Side-chain changes in a nanobody designed against a PIN family toxin

The target is a putative toxin-antitoxin system toxin component of the PIN family, from Persicitalea jodogahamensis.

Target sequence: MVIILDTNVLLSALFFKSGLSAAVLNYAILGNEPITSEWLLTEFHTKLNSPAFRKKNRNYHFDEETISRITDFTRHAFKLLTPDNPLPTLCRDPDDNNVLQLAEYGQAHYLITGDKDLLILKNFGSCQIVSPRSFAQLVGIIQ

Starting nanobody, numbered sequentially along the chain: EVQLVESGGGLVQAGGSLRLSCVASGITISDSILAWYRQPPGNERDWVATIFFEVTFYADSVKGRFTVSRDNAKNTLYLQMNSLEPEDTATYYCWDFASGIWGQGTLVTVSS

The predicted pose of the binder on its target:
Amino acid sequence: MVIILDTNVLLSALFFKSGLSAAVLNYAILGNEPITSEWLLTEFHTKLNSPAFRKKNRNYHFDEETISRITDFTRHAFKLLTPDNPLPTLCRDPDDNNVLQLAEYGQAHYLITGDKDLLILKNFGSCQIVSPRSFAQLVGIIQ
Amino acid sequence: EVQLVESGGGLVQAGGSLRLSCVASGITISDSILAWYRQPPGNERDWVATIFFEVTFYADSVKGRFTVSRDNAKNTLYLQMNSLEPEDTATYYCWDFASGIWGQGTLVTVSS
């Protein structure tokens, strides 16, 4: 399956290693095709660098080198795509429309997100928009 | 507190083998994203390999020669290095993705 994890799901997976999002990330990498874009990688890098994220995770050292090396993991673990299709205008948040652009371009089967503005769509074309919990139930990670 | 301690470095002839160890505390190896990096003399740290659960990734320069593994009972990450060449001479570091913590490094010198 072609799978997108949104930035907040990926951050949760990496920093709550025994959590549900971590199991979902492992499932995506081991037997599926997780995809990303430069836009998603840039958003990920920006959120790692944000004051809110650093405050929540201040027991960790997030200097520029560390953030860059964390970002490098996603470049190795995910298939990087460069969307050239028109940007969707379904979401009021432009950042959410960039994720939908990737989903269309990459023919994603699942977009895994906790974002209510995306979840309320339920699908975008053939791509199903699901929470980490709903995805984990669907694929049998949890009951 | 996360701590990583590398060992197993030393002097080896080209074509030889070494196994590096990284003993972890403050994290559970089986649940962690861990990497090996190396810093050749006078150069930047270069990515060598990463392990995430049961998935391993390797830099092109070490594919087929290096193997990452772990022993969950000992909470230890390993780097098995075979067919060593002088270009593999570096200080090797273990790195924990979530904490950003490095070990102190272990020196590997490959003589021609």

All structures and binding outcomes here are computed, not measured in the laboratory.

(1) The first mutant pairs p.Ser32Gly in the binder's CDR1 with p.Ala98Met in CDR3. Ser32 grazes target Lys17, and Ala98 rests against target Phe15. This mutant is predicted to bind worse than the starting design. It has no reliable modelled placement, so contacts cannot explain the loss.

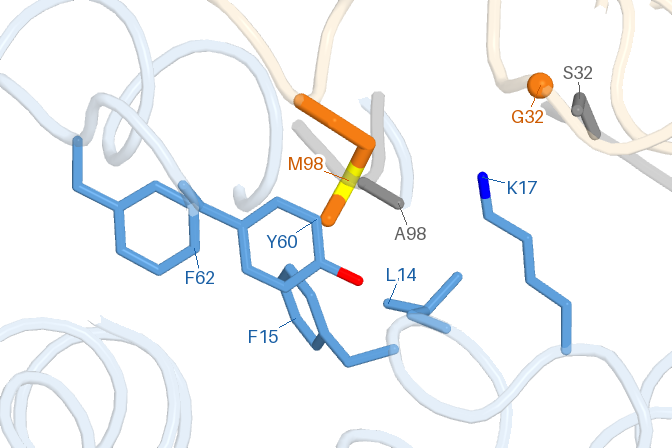
Binder p.Ala98Met and p.Ser32Gly (old side chains gray, new orange) beside target Leu14, Phe15, Lys17 and Tyr60 (blue). Dashes in these pictures mark polar contacts in a single prediction; the text goes by what most predictions agree on, which may be fewer bonds.

(2) The mutations p.Asp31Tyr and p.Ser99Val replace an aspartate that skims target Lys17 and Ser18 and a serine that lies against target Tyr60. In silico, the pair looks like a downgrade. The binder's position is uncertain, leaving the cause open.

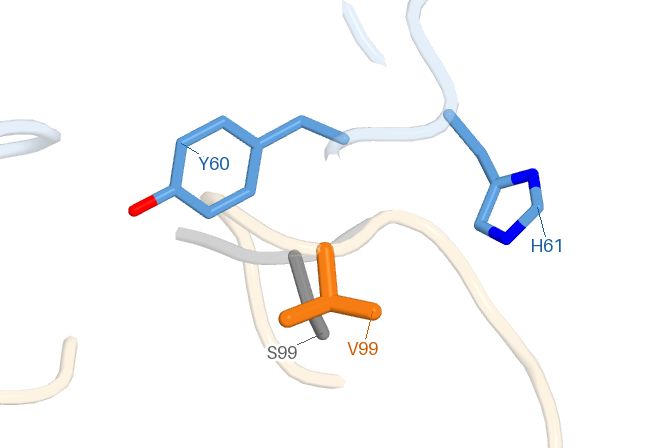
Binder p.Ser99Val beside target Tyr60 and His61.

(3) Next, p.Ile33Phe enlarges a side chain touching target Leu14, while p.Thr50Ser trims one touching target Phe73. The resulting sequence is expected to bind more loosely. No dependable complex emerges, so a poorer fit on this hydrophobic surface is only a conjecture.

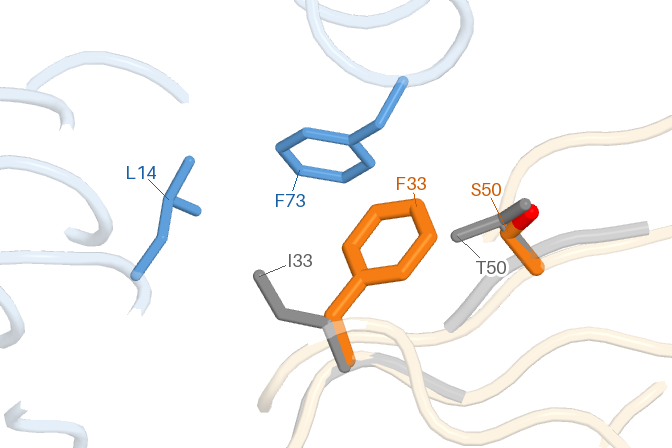
Binder p.Ile33Phe and p.Thr50Ser, superposed on the earlier pose, with target Leu14 and Phe73.

(4) The single mutation p.Gly100Arg puts a long, charged side chain where glycine only brushes target His61 and Thr66. The mutant is computed to bind far less tightly than the best design so far. Its placement is unresolved, but arginine may crowd the site or disturb a loop shape that glycine permits.

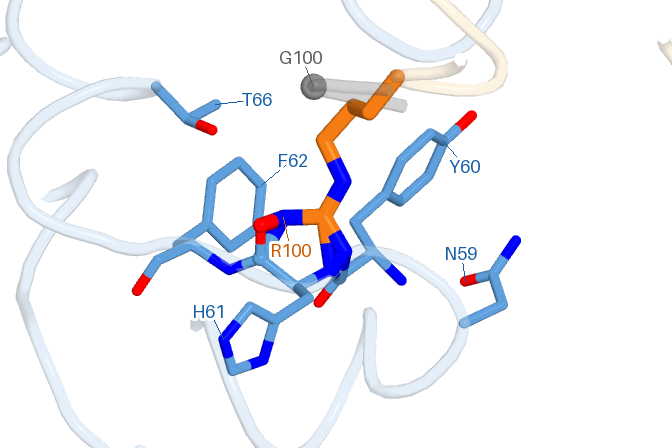
Binder p.Gly100Arg near target Tyr60, His61, Phe62 and Thr66.

(5) Here p.Asp31Asn removes a charge near target Lys17 and Ser18, and p.Phe97His changes a ring seated among target Leu14, Ile70 and Phe73. The predicted grip is looser, and the starting design is retained. There is no trustworthy structure, though polar histidine plausibly suits those hydrophobic neighbours poorly.

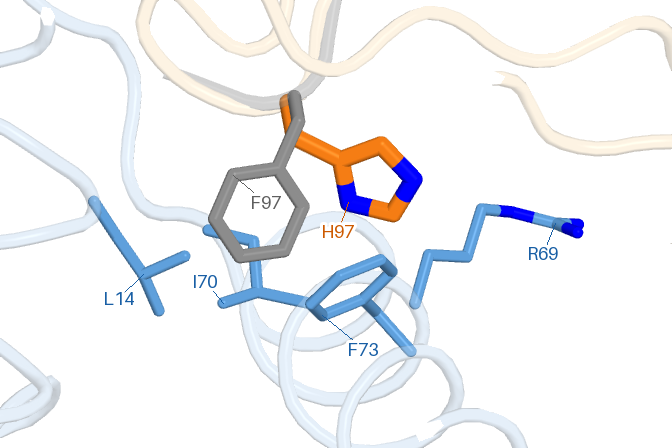
Binder p.Phe97His, superposed on the earlier pose, with target Leu14, Arg69, Ile70 and Phe73.

(6) The mutation p.Glu54Thr alters a CDR2 residue that scarcely reaches target Asn26 and Leu30, and p.Ala98His replaces the alanine against target Phe15. This mutant is predicted to bind far better and becomes the best design so far. Thr54 hydrogen-bonds to target Asn26 through both backbone and side chain. His98 lies against target Phe15 and Tyr60 and hydrogen-bonds to the backbone of Leu14. Either new polar anchor could account for the gain, or both could.

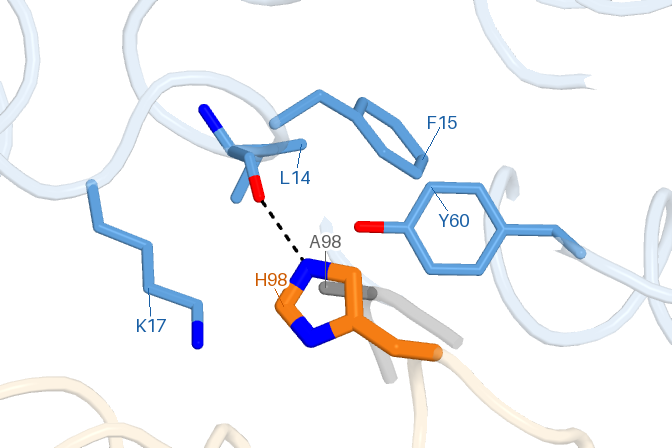
Binder p.Ala98His with target Leu14, Phe15, Lys17 and Tyr60.

(7) In CDR2, p.Phe52Tyr adds a hydroxyl to a ring contacting target Leu25, Asn26 and Phe73, and p.Phe53Leu replaces a ring that grazes Asn26. The calculation points to a downgrade. Tyr52 hydrogen-bonds to target Asn26 and trades Leu25 for Ile29, while binder Leu53 meets target Asn26 and Leu30. Binder Thr54 loses its hydrogen bonds to Asn26, suggesting that the new contacts displace a better arrangement.

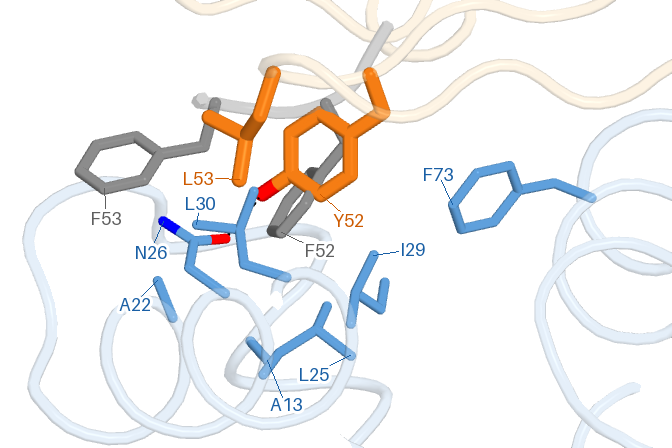
Binder p.Phe52Tyr and p.Phe53Leu with target Leu25, Asn26, Ile29, Leu30 and Phe73.

(8) The mutation p.Phe53Tyr extends the ring near target Asn26, and p.Phe97Leu replaces the one among target Leu14, Phe15, Ile70 and Phe73. This sequence is expected to bind more tightly, and both mutations are kept. Tyr53 hydrogen-bonds to the backbone of target Ser18 and rests on Ala22. Binder Leu97 keeps all the old partners except Leu14. The added bond may help, as may a smaller hydrophobic side chain, but their effects are not separated.

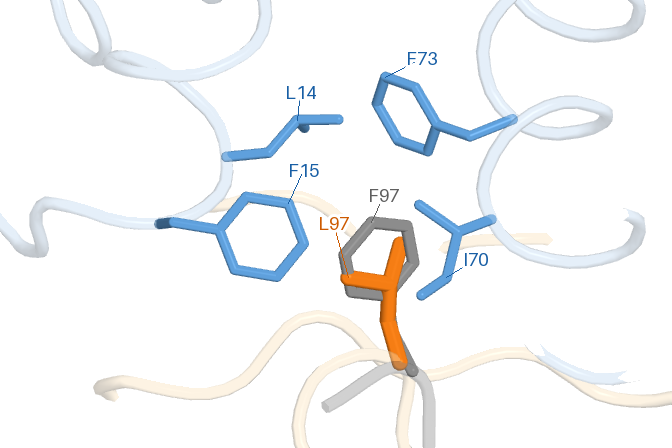
Binder p.Phe97Leu among target Leu14, Phe15, Ile70 and Phe73.

(9) The pair p.Thr54Glu and p.Leu97Phe restores starting residues where threonine bonds to target Asn26 and leucine contacts target Phe15, Ile70 and Phe73. Modelled binding is far weaker than for the best design so far. Phe97 regains target Leu14, but binder Glu54 hardly touches Asn26. The lost hydrogen bonds probably matter, although the bulkier ring may contribute.

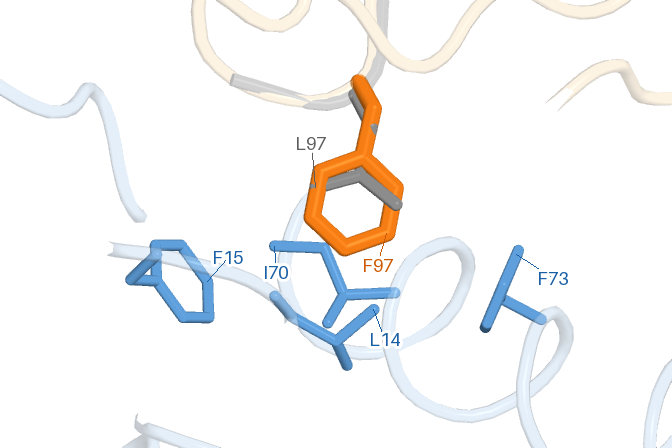
Binder p.Leu97Phe among target Leu14, Phe15, Ile70 and Phe73.

(10) Now p.Leu97Phe, at that same hydrophobic patch, accompanies p.Ile33Leu, where isoleucine bridges target Leu14 and Phe73. The computed grip is much looser. Leu33 retains only target Phe73, and binder Phe97 meets only Ile70 and Phe73. Neither reaches target Leu14 or Phe15, which suggests that shape matters here as well as hydrophobicity.

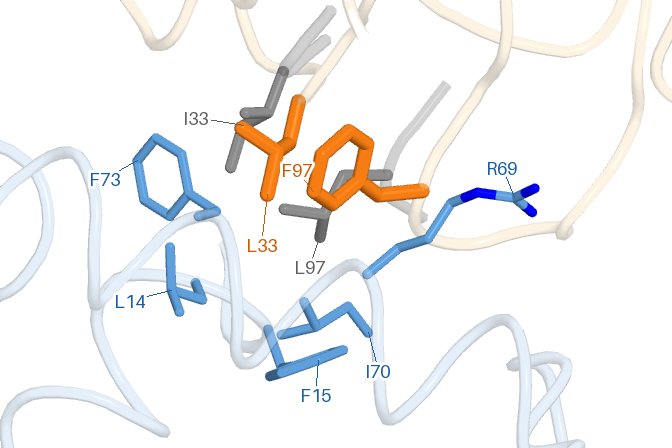
Binder p.Leu97Phe and p.Ile33Leu with target Leu14, Phe15, Ile70 and Phe73.

(11) The next mutant combines p.Ile33Leu, beside target Leu14 and Phe73, with p.Gly100Ser, where glycine brushes target Thr66. It is predicted to bind far worse. Ser100 reaches target His61, and binder Tyr37 gains hydrogen bonds to target Arg69 and Asp72. However, Leu33 again misses target Leu14, and binder Thr50 and Leu97 leave target Phe73. The polar gains apparently cannot replace this packing.

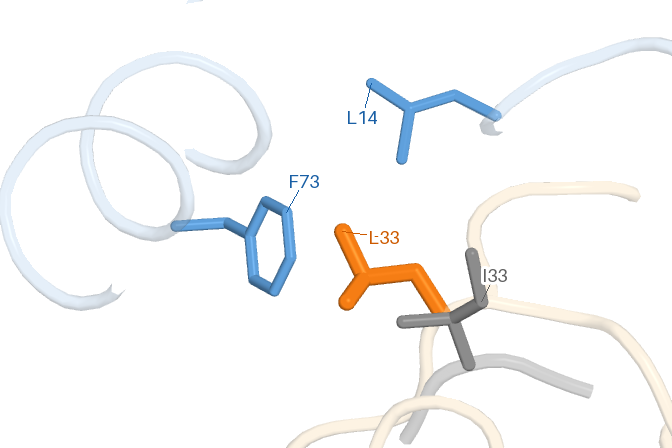
Binder p.Ile33Leu with target Leu14 and Phe73.

(12) The mutation p.Ile33Gly removes the side chain bridging target Leu14 and Phe73, while p.Tyr53Leu replaces the tyrosine engaging target Ser18 and Ala22. In silico, this is a large downgrade. Gly33 makes no stable contact, and Leu53 merely skims target Leu14 and Phe16. The binder shifts, its Phe52 leaving target Ala22, Leu25 and Asn26, so the replaced residues may help to hold CDR2 in register.

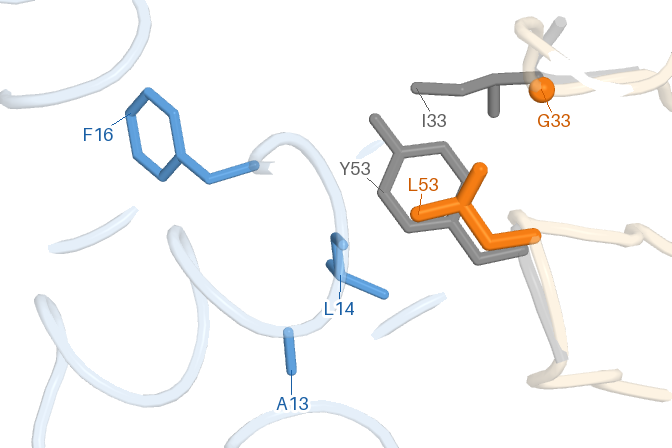
Binder p.Tyr53Leu and p.Ile33Gly, with the old binder superposed on the new pose, near target Ala13, Leu14 and Phe16.

(13) In CDR3, p.Ser99Thr changes a residue now without a regular partner, and p.Gly100Leu replaces the glycine near target Thr66. The sequence is expected to bind far more loosely. Thr99 stays unengaged, while Leu100 lodges against target Tyr60, Phe62, Thr66 and Ile70. Binder Asp31 gains a salt bridge to target Lys17, but binder Thr54 loses its bonds to target Asn26. Added bulk in CDR3 may therefore unseat CDR2.

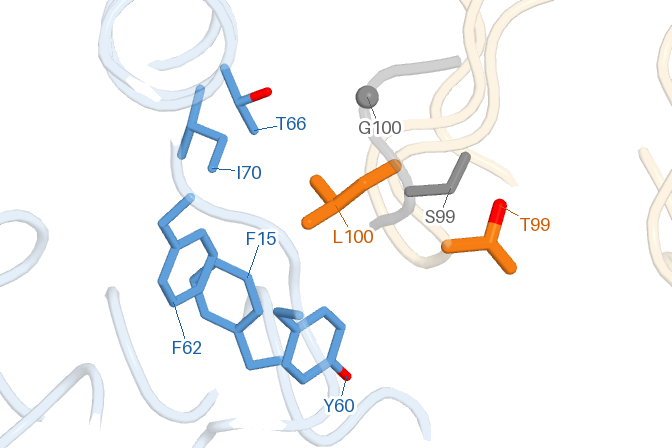
Binder p.Gly100Leu and p.Ser99Thr with target Phe15, Tyr60, Phe62, Thr66 and Ile70.

(14) The single mutation p.Val55Ala shortens a side chain lying against target Ile29 and Leu30. The mutant is computed to bind more tightly than the best design so far and replaces it. Ala55 keeps those contacts and adds a hydrogen bond from its backbone to target Asn26, although binder Tyr37 leaves target Arg69. The smaller side chain probably lets the loop settle closer to the target helix.

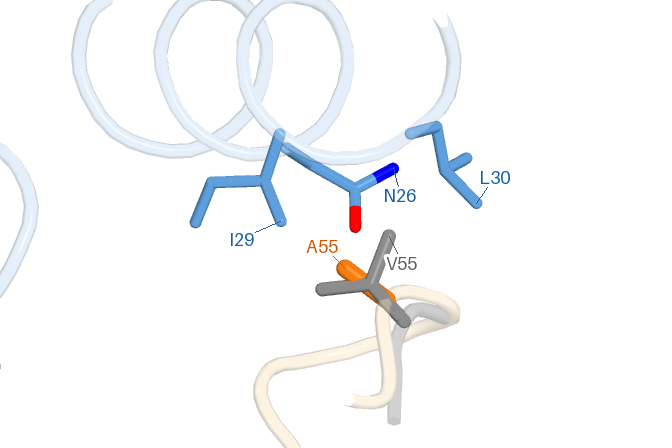
Binder p.Val55Ala with target Asn26, Ile29 and Leu30.

(15) Here p.Phe57Leu replaces a ring spanning target Ile29, Phe73, His76 and Ala77, and p.Leu97Asp puts a charge where leucine meets target Phe15, Ile70 and Phe73. The predicted grip is far looser. Leu57 no longer reaches target Ile29, Asp97 retains only target Ile70, and binder His98 loses target Leu14 and Phe15. Placing a carboxylate on a hydrophobic patch is probably costly, though the lost ring may also count.

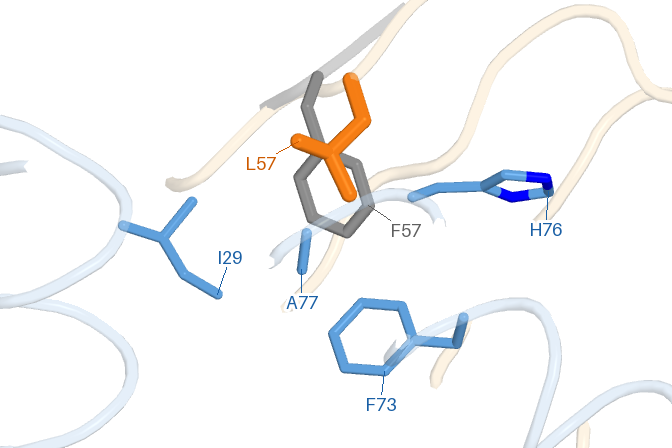
Binder p.Phe57Leu with target Ile29, Phe73, His76 and Ala77.

(16) The mutations p.Thr50Ile and p.Gly100Asp replace a threonine against target Phe73 and a glycine grazing target Phe62 and Thr66. This mutant is predicted to bind far worse. Ile50 contacts target Phe73 and His76, apparently displacing binder Phe57 from both. Asp100 gains a hydrogen bond to target Thr66 and a salt bridge to Arg69, but sits close to target Asp63. Crowding or charge repulsion may outweigh the new bonds.

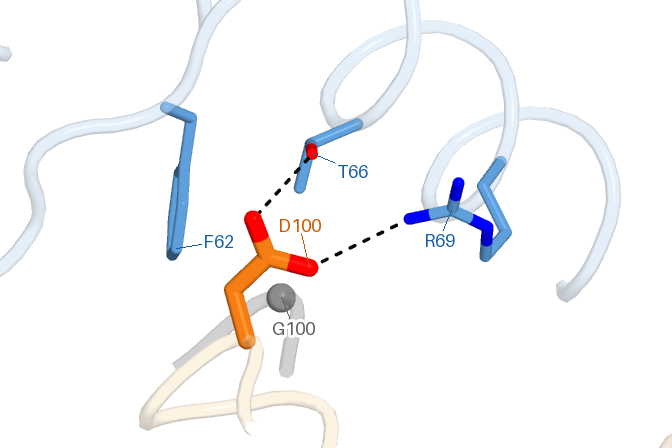
Binder p.Gly100Asp with target Phe62, Thr66 and Arg69.

(17) The mutation p.Asp31Glu lengthens an acidic residue skimming target Lys17, and p.His98Leu replaces the histidine that bonds to target Leu14 and rests on Phe15. The calculation indicates a large downgrade. Glu31 remains peripheral, while Leu98 contacts target Phe15 and Tyr60 but cannot form a side-chain hydrogen bond. The backbones of binder Thr54 and Ala55 also release target Asn26, so lost polar anchoring is the likely cause.

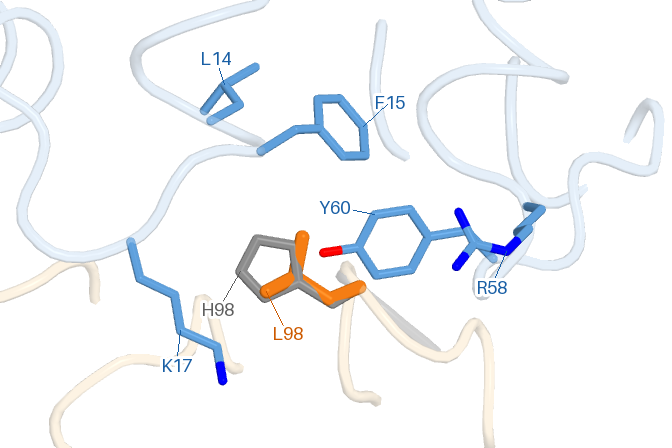
Binder p.His98Leu with target Leu14, Phe15, Lys17 and Tyr60.

The best design overall is mutant 14, which carries p.Phe53Tyr, p.Glu54Thr, p.Val55Ala, p.Phe97Leu and p.Ala98His. It has a confidently modelled interface and is predicted to bind far better than the starting design.

Final sequence: EVQLVESGGGLVQAGGSLRLSCVASGITISDSILAWYRQPPGNERDWVATIFYTATFYADSVKGRFTVSRDNAKNTLYLQMNSLEPEDTATYYCWDLHSGIWGQGTLVTVSS

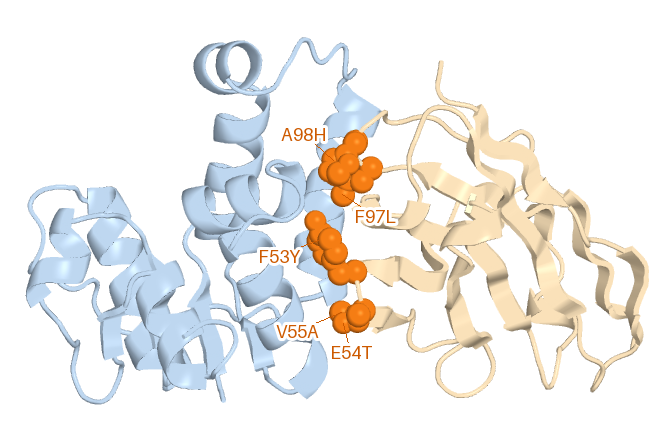
The final complex, with the target pale blue, the binder pale orange and the side chains that differ from the start as orange spheres.

The predictions favor a binder that closely covers the hydrophobic helical surface around target Leu14, Phe15, Ile70 and Phe73. On the binder, this means a β-branched isoleucine at 33, a compact threonine at 50, phenylalanines at 52 and 57, and leucine at 97. Binder Trp47, Trp95 and Trp102 add contacts around target Arg69, Ile70 and His76, but are never varied.

The predictions also favor hydrogen bonds around that surface. Binder Tyr53 and His98 reach the target backbone at Ser18 and Leu14, respectively, while threonine at 54 and a small alanine at 55 engage target Asn26.

They disfavor replacing binder Gly100, reshaping Ile33, putting a polar or charged residue at 97, and gaining contacts at the expense of the bonds to target Asn26. Only p.Val55Ala and p.Gly100Arg are tested alone, so the other preferences are inferences from paired mutations.